# Shaping a minibinder against a DUF4251 protein

A surface that mixes oily side chains, positive charges and exposed backbone poses a chemical problem: a partner has to cover the nonpolar parts without stranding the polar ones away from water. This site, on a DUF4251 domain-containing protein from Weeksellaceae, has all three, spread over a helix, several strands and nearby loops.

Target sequence: MNYFKHLFSLLFIFVAFNLFGQDFHTANIKVDYEQETGTLNISARTFTPHLEKAVGSDVGNKSGFENKLKAYVNDNVDVKINGKSLGTSYYGYQVNDKSTRIFFKYENISDINSIEVKASLLTDIFTDQQNIVTFDIKNKKNTIVLTNKNTVAKMSL

Starting binder, 86 residues: MSEEPLYTIEADFLDDDGEVEETLYLTIIVVEYNGKPGLLYVDPNDDEDGKIMFTVPSESADPTKEDVVKKLKEKIGKPVTFKFLN

Every structure and every change in binding here comes from computer prediction, not from experiment. Each candidate is built on the baseline, the best design so far, and compared with it.

## Candidate 1: Glu3Arg and Glu22Ala

With Glu3Arg and Glu22Ala, predicted binding is reduced. Binder loop residue Glu3 lies along target Lys141, Asn142 and Thr143, hydrogen bonding to the threonine, while strand residue Glu22 only grazes the target helix. The variant has no reliable placement. Putting a positive charge beside Lys141 is the likelier problem, though neither replacement is tested alone.

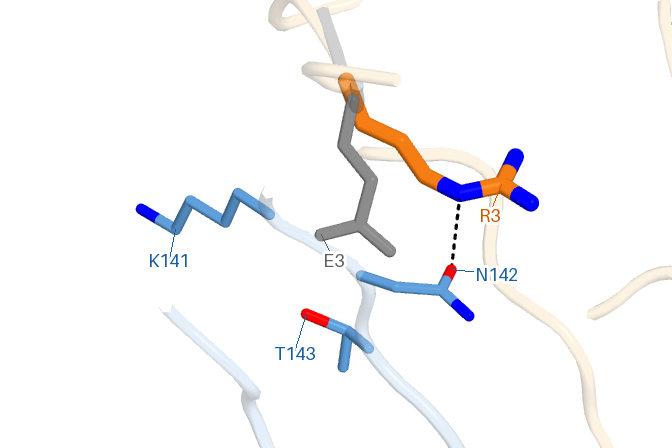
Glu3Arg near target Lys141, Asn142 and Thr143, with the old side chain gray, the new one orange and target residues blue. Only one of the repeated predictions is pictured each time, with dashes for its possible hydrogen bonds; the discussion ignores those that don't recur across predictions.

## Candidate 2: Val31Asn and Asp49Tyr

The pair Val31Asn and Asp49Tyr is predicted to bind far worse. Val31, on the binder's second strand, rests against target Thr143, and loop residue Asp49 forms salt bridges with target Lys30 and Arg101. Tyrosine cannot supply that charge, and asparagine is more polar than valine. Either could explain why the model finds no convincing arrangement.

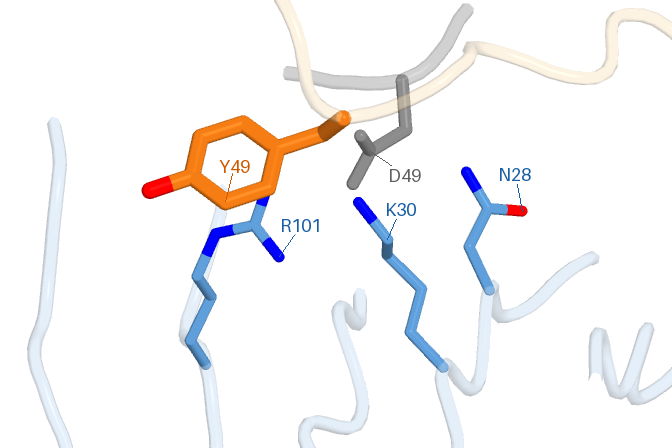
Asp49Tyr, laid onto the baseline pose, near target Asn28, Lys30 and Arg101.

## Candidate 3: Met1Tyr and Glu21Ile

Met1Tyr with Glu21Ile leaves predicted binding essentially unchanged. The binder's terminal methionine brushes target Lys141 and Asn142, whereas tyrosine finds no lasting partner. On the second strand, Ile21 just reaches target Leu19, where glutamate had no consistent contact. Both positions seem peripheral, and the starting design remains the baseline.

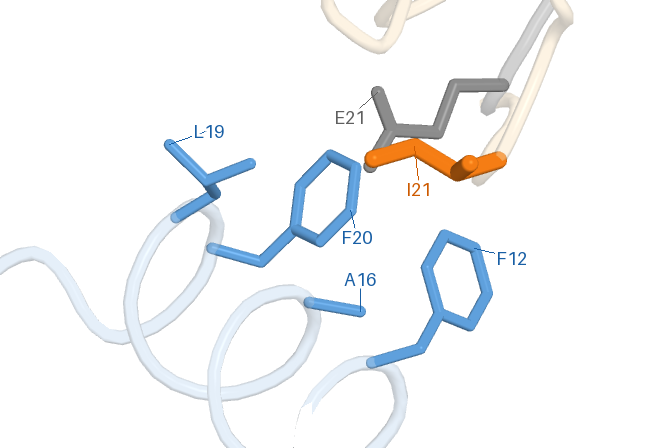
Glu21Ile with target Phe12, Ala16, Leu19 and Phe20.

## Candidate 4: Ile52Met and Thr55Ile

Combining Ile52Met and Thr55Ile makes predicted binding much weaker. Both sit on the binder's fourth strand: Ile52 meets target Phe24, and Thr55 lies against target Val145 while its backbone hydrogen bonds to target Gln130. The variant cannot be placed with confidence. Both new side chains are hydrophobic, so greasiness alone is apparently not enough here.

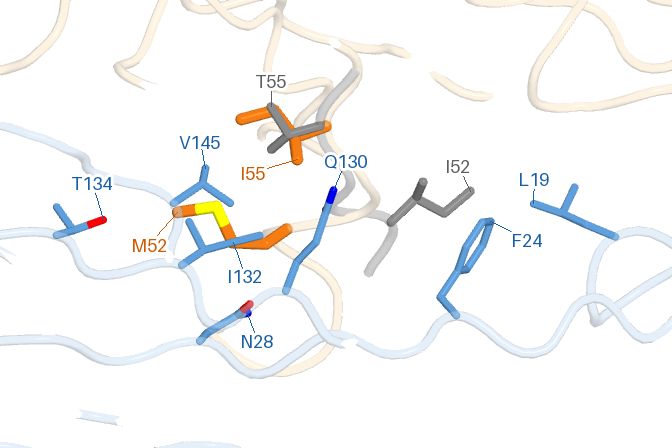
Ile52Met and Thr55Ile, laid onto the baseline pose, near target Phe24, Gln130, Ile132 and Val145.

## Candidate 5: Met1Thr and Val31Gln

Together, Met1Thr and Val31Gln are expected to hurt binding. Thr1 makes no persistent contact, and Gln31 only skims target Thr143, against which valine sat snugly. The binder shifts, its Glu3 loses the hydrogen bonds to Thr143, and its Lys51 approaches the like-charged target Arg45. Both polar replacements at position 31 accompany losses, suggesting a preference for valine, but neither is isolated.

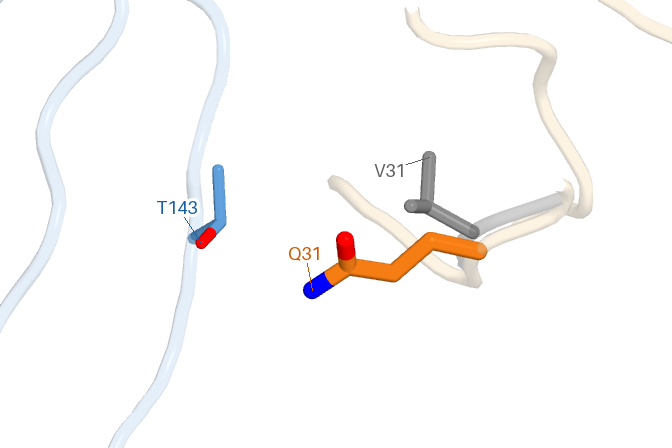
Val31Gln beside target Thr143, with the old binder laid onto the new pose.

## Candidate 6: Phe13Tyr

Predicted binding stays about the same with Phe13Tyr. On the binder's first strand, the ring trades target Leu19 for neighboring Phe20, which binder Ile76 now also reaches. Exchanging one hydrophobic partner for another may be an even trade, and the replacement is not kept.

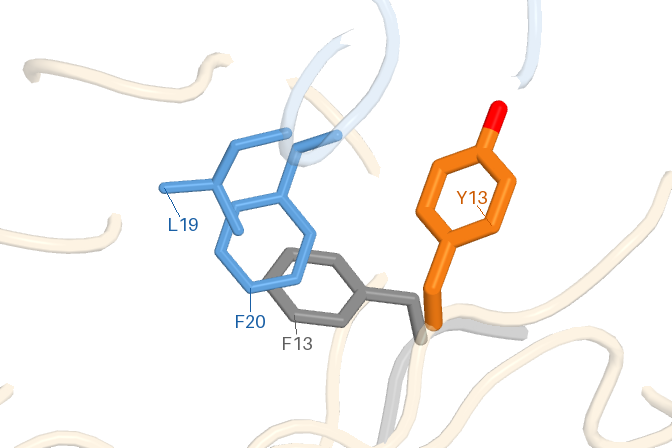
Phe13Tyr with target Leu19 and Phe20.

## Candidate 7: Asp43Ile

Asp43Ile is predicted to bind far better. The aspartate, on the binder's third strand, has no regular partner, but isoleucine settles against Phe20 of the target helix. Removing a charge from beside an oily surface, and covering that surface instead, probably accounts for the gain. The pose also shifts, adding hydrogen bonds from binder Asn34 to target Thr147 and from binder Asp49 to target Arg45 and Asn96. This becomes the baseline.

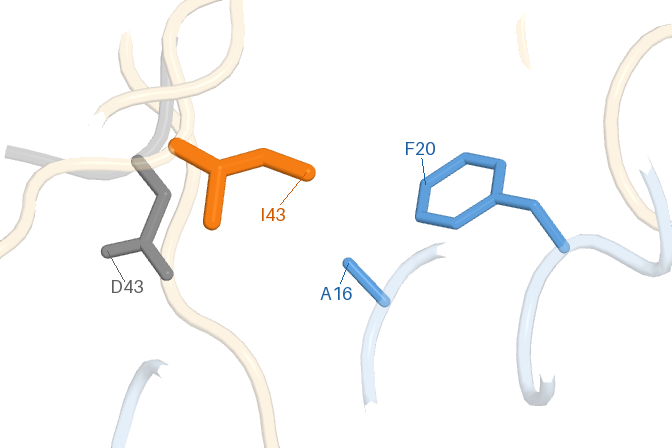
Asp43Ile near target Ala16 and Phe20, with the old binder laid onto the new pose.

## Candidate 8: Met53Ser

Predicted binding is weaker with Met53Ser. On the binder's fourth strand, methionine spans target Asn28 and Ile132. Serine keeps the backbone hydrogen bond to target Thr26 and adds a hydrogen bond to Asn28, but no longer covers Ile132. Binder Lys51 also loses its backbone bond to Asn28. The new polar contact seems a poor exchange for the lost packing.

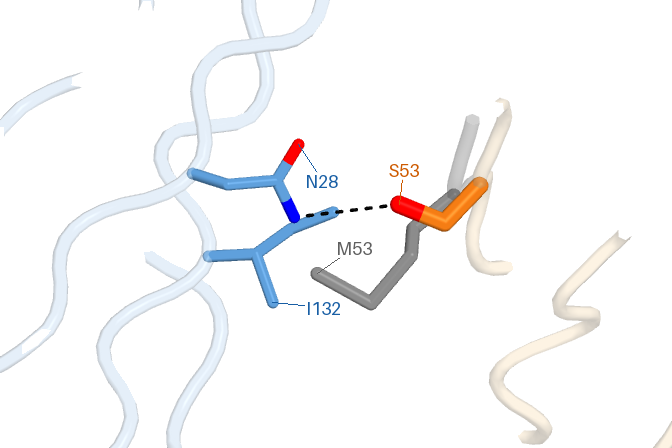
Met53Ser with target Asn28 and Ile132.

## Candidate 9: Gly50Met and Met53Ser

When Gly50Met accompanies Met53Ser, predicted binding is again reduced. Binder loop residue Gly50 scarcely meets the target, whereas methionine leans against Ser9 and Ile13 of its helix. Ser53 still leaves target Ile132 uncovered, and binder Asp49 loses its backbone bond to target Arg45. The added helix contact does not appear to make up for the serine.

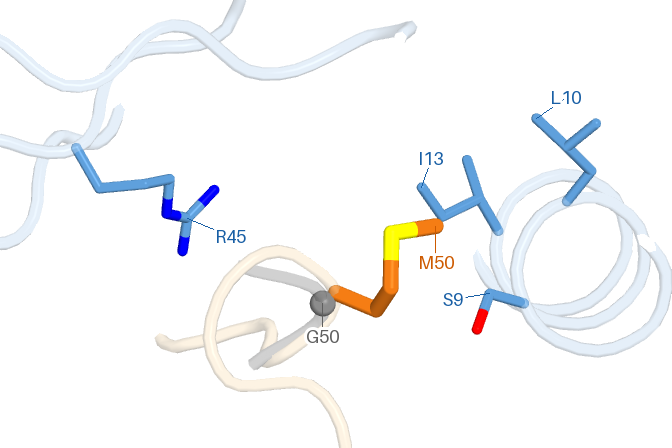
Gly50Met near target Ser9, Leu10, Ile13 and Arg45.

## Candidate 10: Pro44Glu and Ile76Ala

With Pro44Glu and Ile76Ala, predicted binding is improved. Neither loop position makes much contact afterward: Glu44 grazes target Phe12, where proline had no stable partner, and Ala76 gives up isoleucine's close fit against target Phe20.

The gains are next door. Binder Asn45 reaches target Phe12, binder Lys75 meets target Gln22, and binder Gly77 forms a backbone-to-backbone hydrogen bond with target Leu19. Removing a rigid proline or a bulky isoleucine may let the loops settle closer, though the credit cannot be divided. Both replacements join Asp43Ile in the baseline.

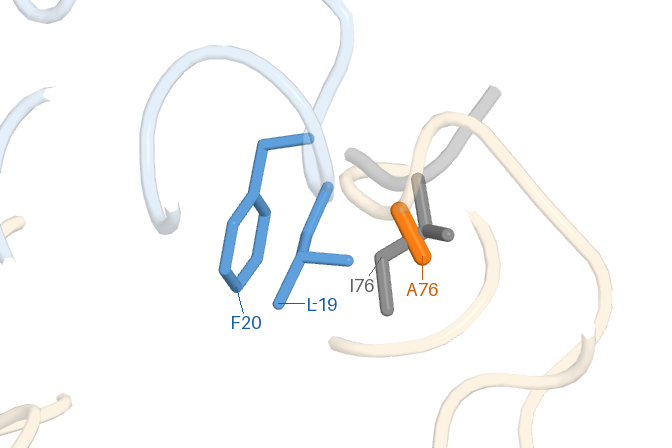
Ile76Ala with target Leu19 and Phe20.

## Candidate 11: Phe54Ile

Phe54Ile is expected to hurt binding badly. On the binder's fourth strand, isoleucine still touches target Phe20 and Phe24, as the ring did. Its neighbors suffer, however: Ile52 loses target Phe17, and Met53 loses its backbone bond to target Thr26. The broad aromatic ring probably seats this strand in a way a smaller, branched side chain cannot.

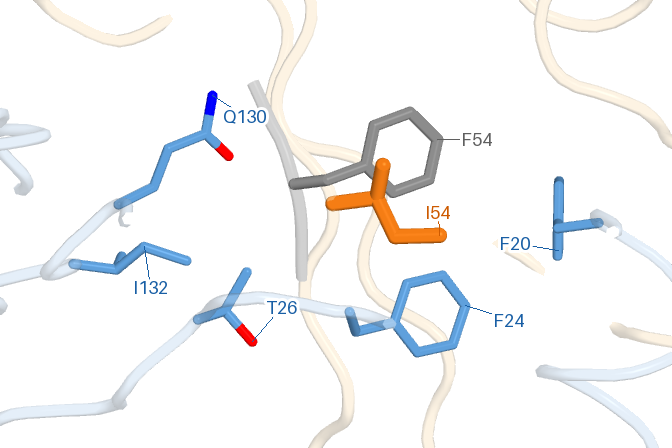
Phe54Ile near target Phe20, Phe24, Thr26 and Ile132.

## Candidate 12: Asn45Val

Asn45Val sharply reduces predicted binding. Either side chain contacts target Phe12, but with valine, binder Ile43 loses that ring and binder Asp47 loses its hydrogen bond to target Ser9. Asparagine tolerates backbone conformations that valine resists, so the cost may lie in the shape of this binder loop.

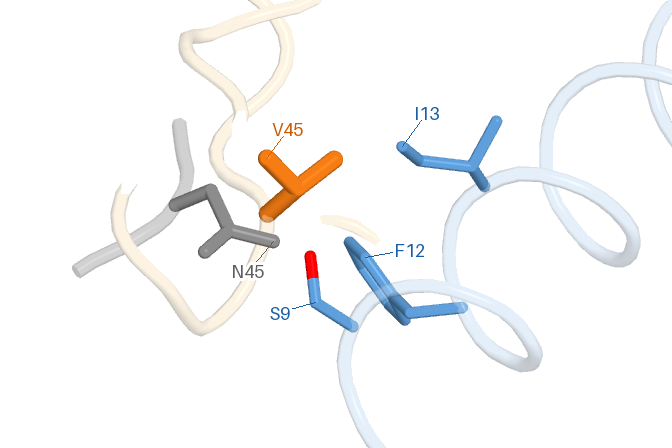
Asn45Val with target Ser9, Phe12 and Ile13.

## Candidate 13: Tyr33Leu and Ile52Asp

The variant carrying Tyr33Leu and Ile52Asp is predicted to bind worse. Leu33, on the binder's second strand, preserves the contact with target Val145. Binder Ile52 nestles among target Ile13, Phe17 and Phe24, whereas aspartate keeps only Phe24 and forms a salt bridge with target Arg45. Binder Leu24, Ile43 and Asn45 all lose target Phe12. A charge in this hydrophobic cluster is the likelier cause, despite its new partner.

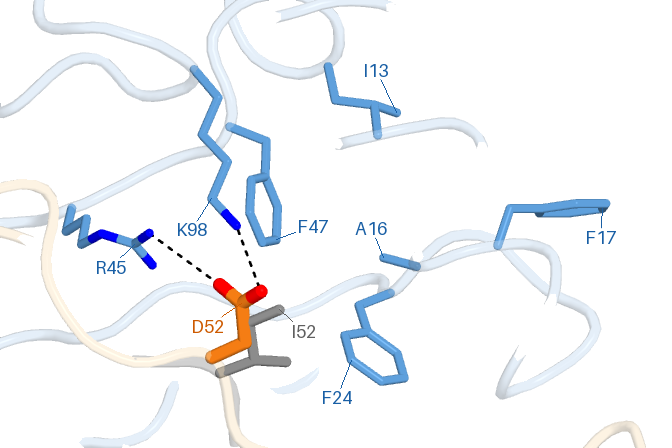
Ile52Asp near target Ile13, Phe17, Phe24 and Arg45.

## Candidate 14: Leu24Tyr and Ile52Val

Predicted binding is far weaker with Leu24Tyr and Ile52Val. Leu24, on the binder's second strand, touches target Phe12, Leu19 and Phe20, but tyrosine retains only Leu19. Binder Val52 keeps target Phe24 while falling short of Ile13 and Phe17. Tyrosine may be too bulky and valine too short; both give up helix contact, and their effects cannot be separated.

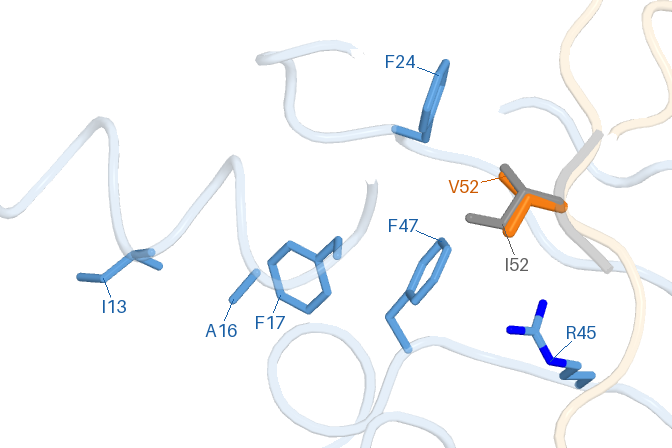
Ile52Val near target Ile13, Phe17 and Phe24.

## Candidate 15: Asp49Ser

Asp49Ser brings a large drop in predicted binding. The binder's aspartate forms a salt bridge with target Arg101 and a backbone hydrogen bond to target Arg45, while serine only brushes them. This single replacement suggests that the negative charge matters, consistent with the earlier candidate carrying tyrosine here.

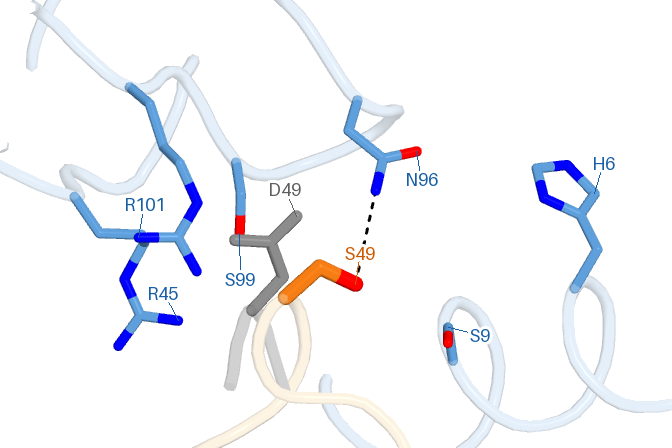
Asp49Ser near target Ser9, Arg45, Ser99 and Arg101.

## Candidate 16: Glu32Phe

Glu32Phe is predicted to bind much worse. Glu32, on the binder's second strand, pairs backbone to backbone with target Val145, and the variant has no dependable placement. Phenylalanine could in principle make the same bond, so the contacts do not explain the loss.

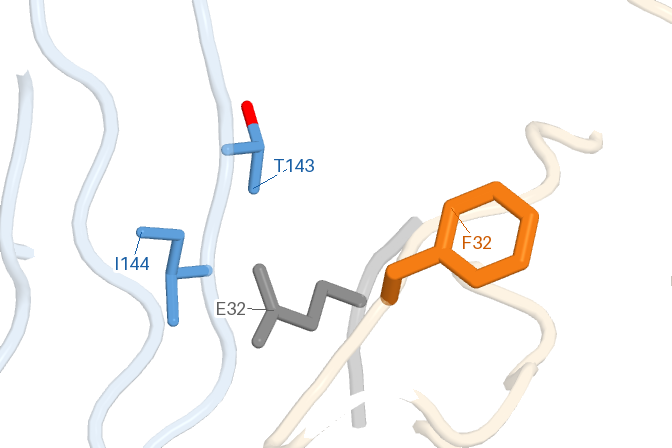
Glu32Phe, laid onto the baseline pose, near target Thr143 and Ile144.

## Candidate 17: Leu40His

With Leu40His, predicted binding is reduced. Histidine on the binder's third strand still meets target Ile132, but binder Met53 loses its backbone bond to target Thr26. A flat, polar ring probably suits this aliphatic partner less well than leucine does.

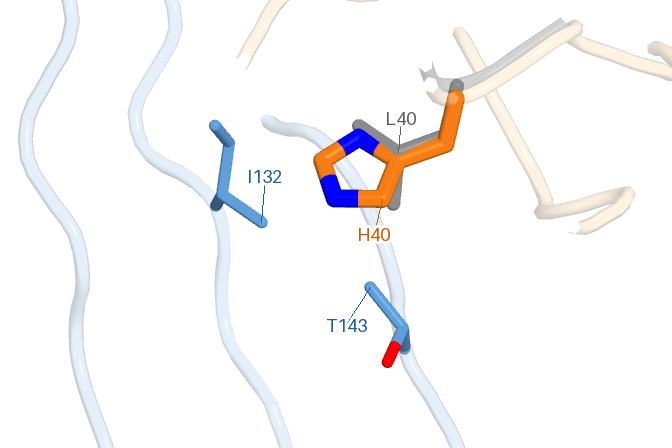
Leu40His with target Ile132 and Thr143.

## Candidate 18: Asn34Ser

Asn34Ser makes no appreciable difference to predicted binding. Both side chains at this binder loop position only skirt target Val145, Thr147 and Asn150, so there seems little to lose or gain. The baseline stands.

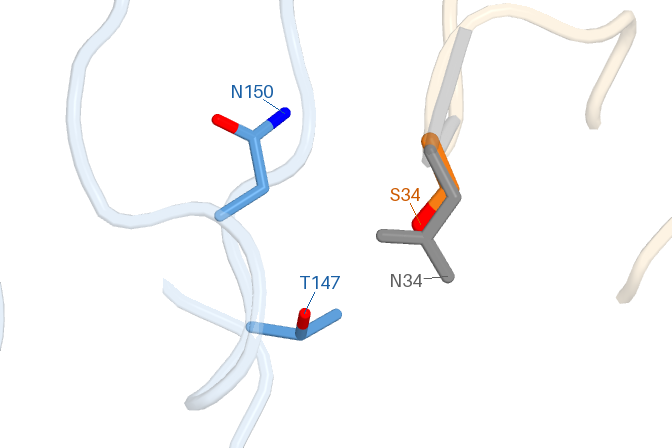
Asn34Ser near target Thr147 and Asn150.

## The final design

The best design is candidate 10, carrying Asp43Ile, Pro44Glu and Ile76Ala. It is predicted to bind far better than the starting design, with a confidently modelled interface.

Final sequence: MSEEPLYTIEADFLDDDGEVEETLYLTIIVVEYNGKPGLLYVIENDDEDGKIMFTVPSESADPTKEDVVKKLKEKAGKPVTFKFLN

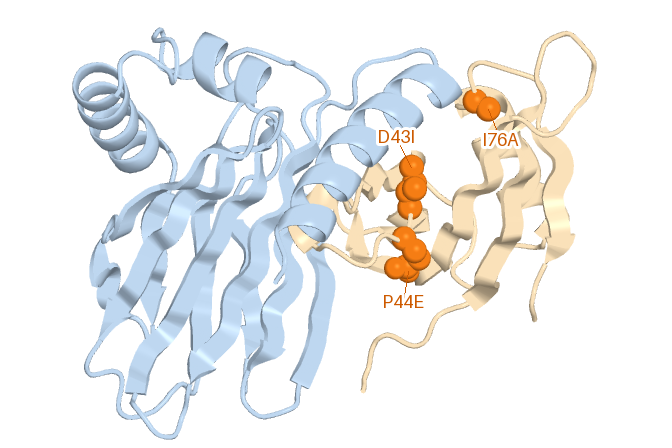
The final complex, with the target pale blue, the binder pale orange and side chains that differ from the start as orange spheres.

## What this target wants

The predictions favor closely fitted hydrophobic side chains against the target helix and nearby Phe24. On the binder, that means isoleucine at 43, an aromatic ring at 54 and, from paired replacements only, leucine at 24 and isoleucine at 52. Target Ile132 is best met by binder Leu40 and Met53 rather than polar substitutes.

Around this core, the predictions favor binder Asp49 opposite target Arg101, Asn45 in the same loop, and Glu32 where the binder pairs with the target's strand. Binder Glu3, Val31 and Thr55 look worth keeping, on less direct evidence, and Glu44 and Ala76 are favored as a pair. Binder positions 1, 13, 21 and 34 tolerate some change.

The main things to avoid are charges within the hydrophobic patch, losing the charge at binder position 49, and trading close packing for a polar bond. Hydrophobicity is no guarantee either: a replacement can keep its own contacts and still lower predicted binding while its neighbors lose theirs.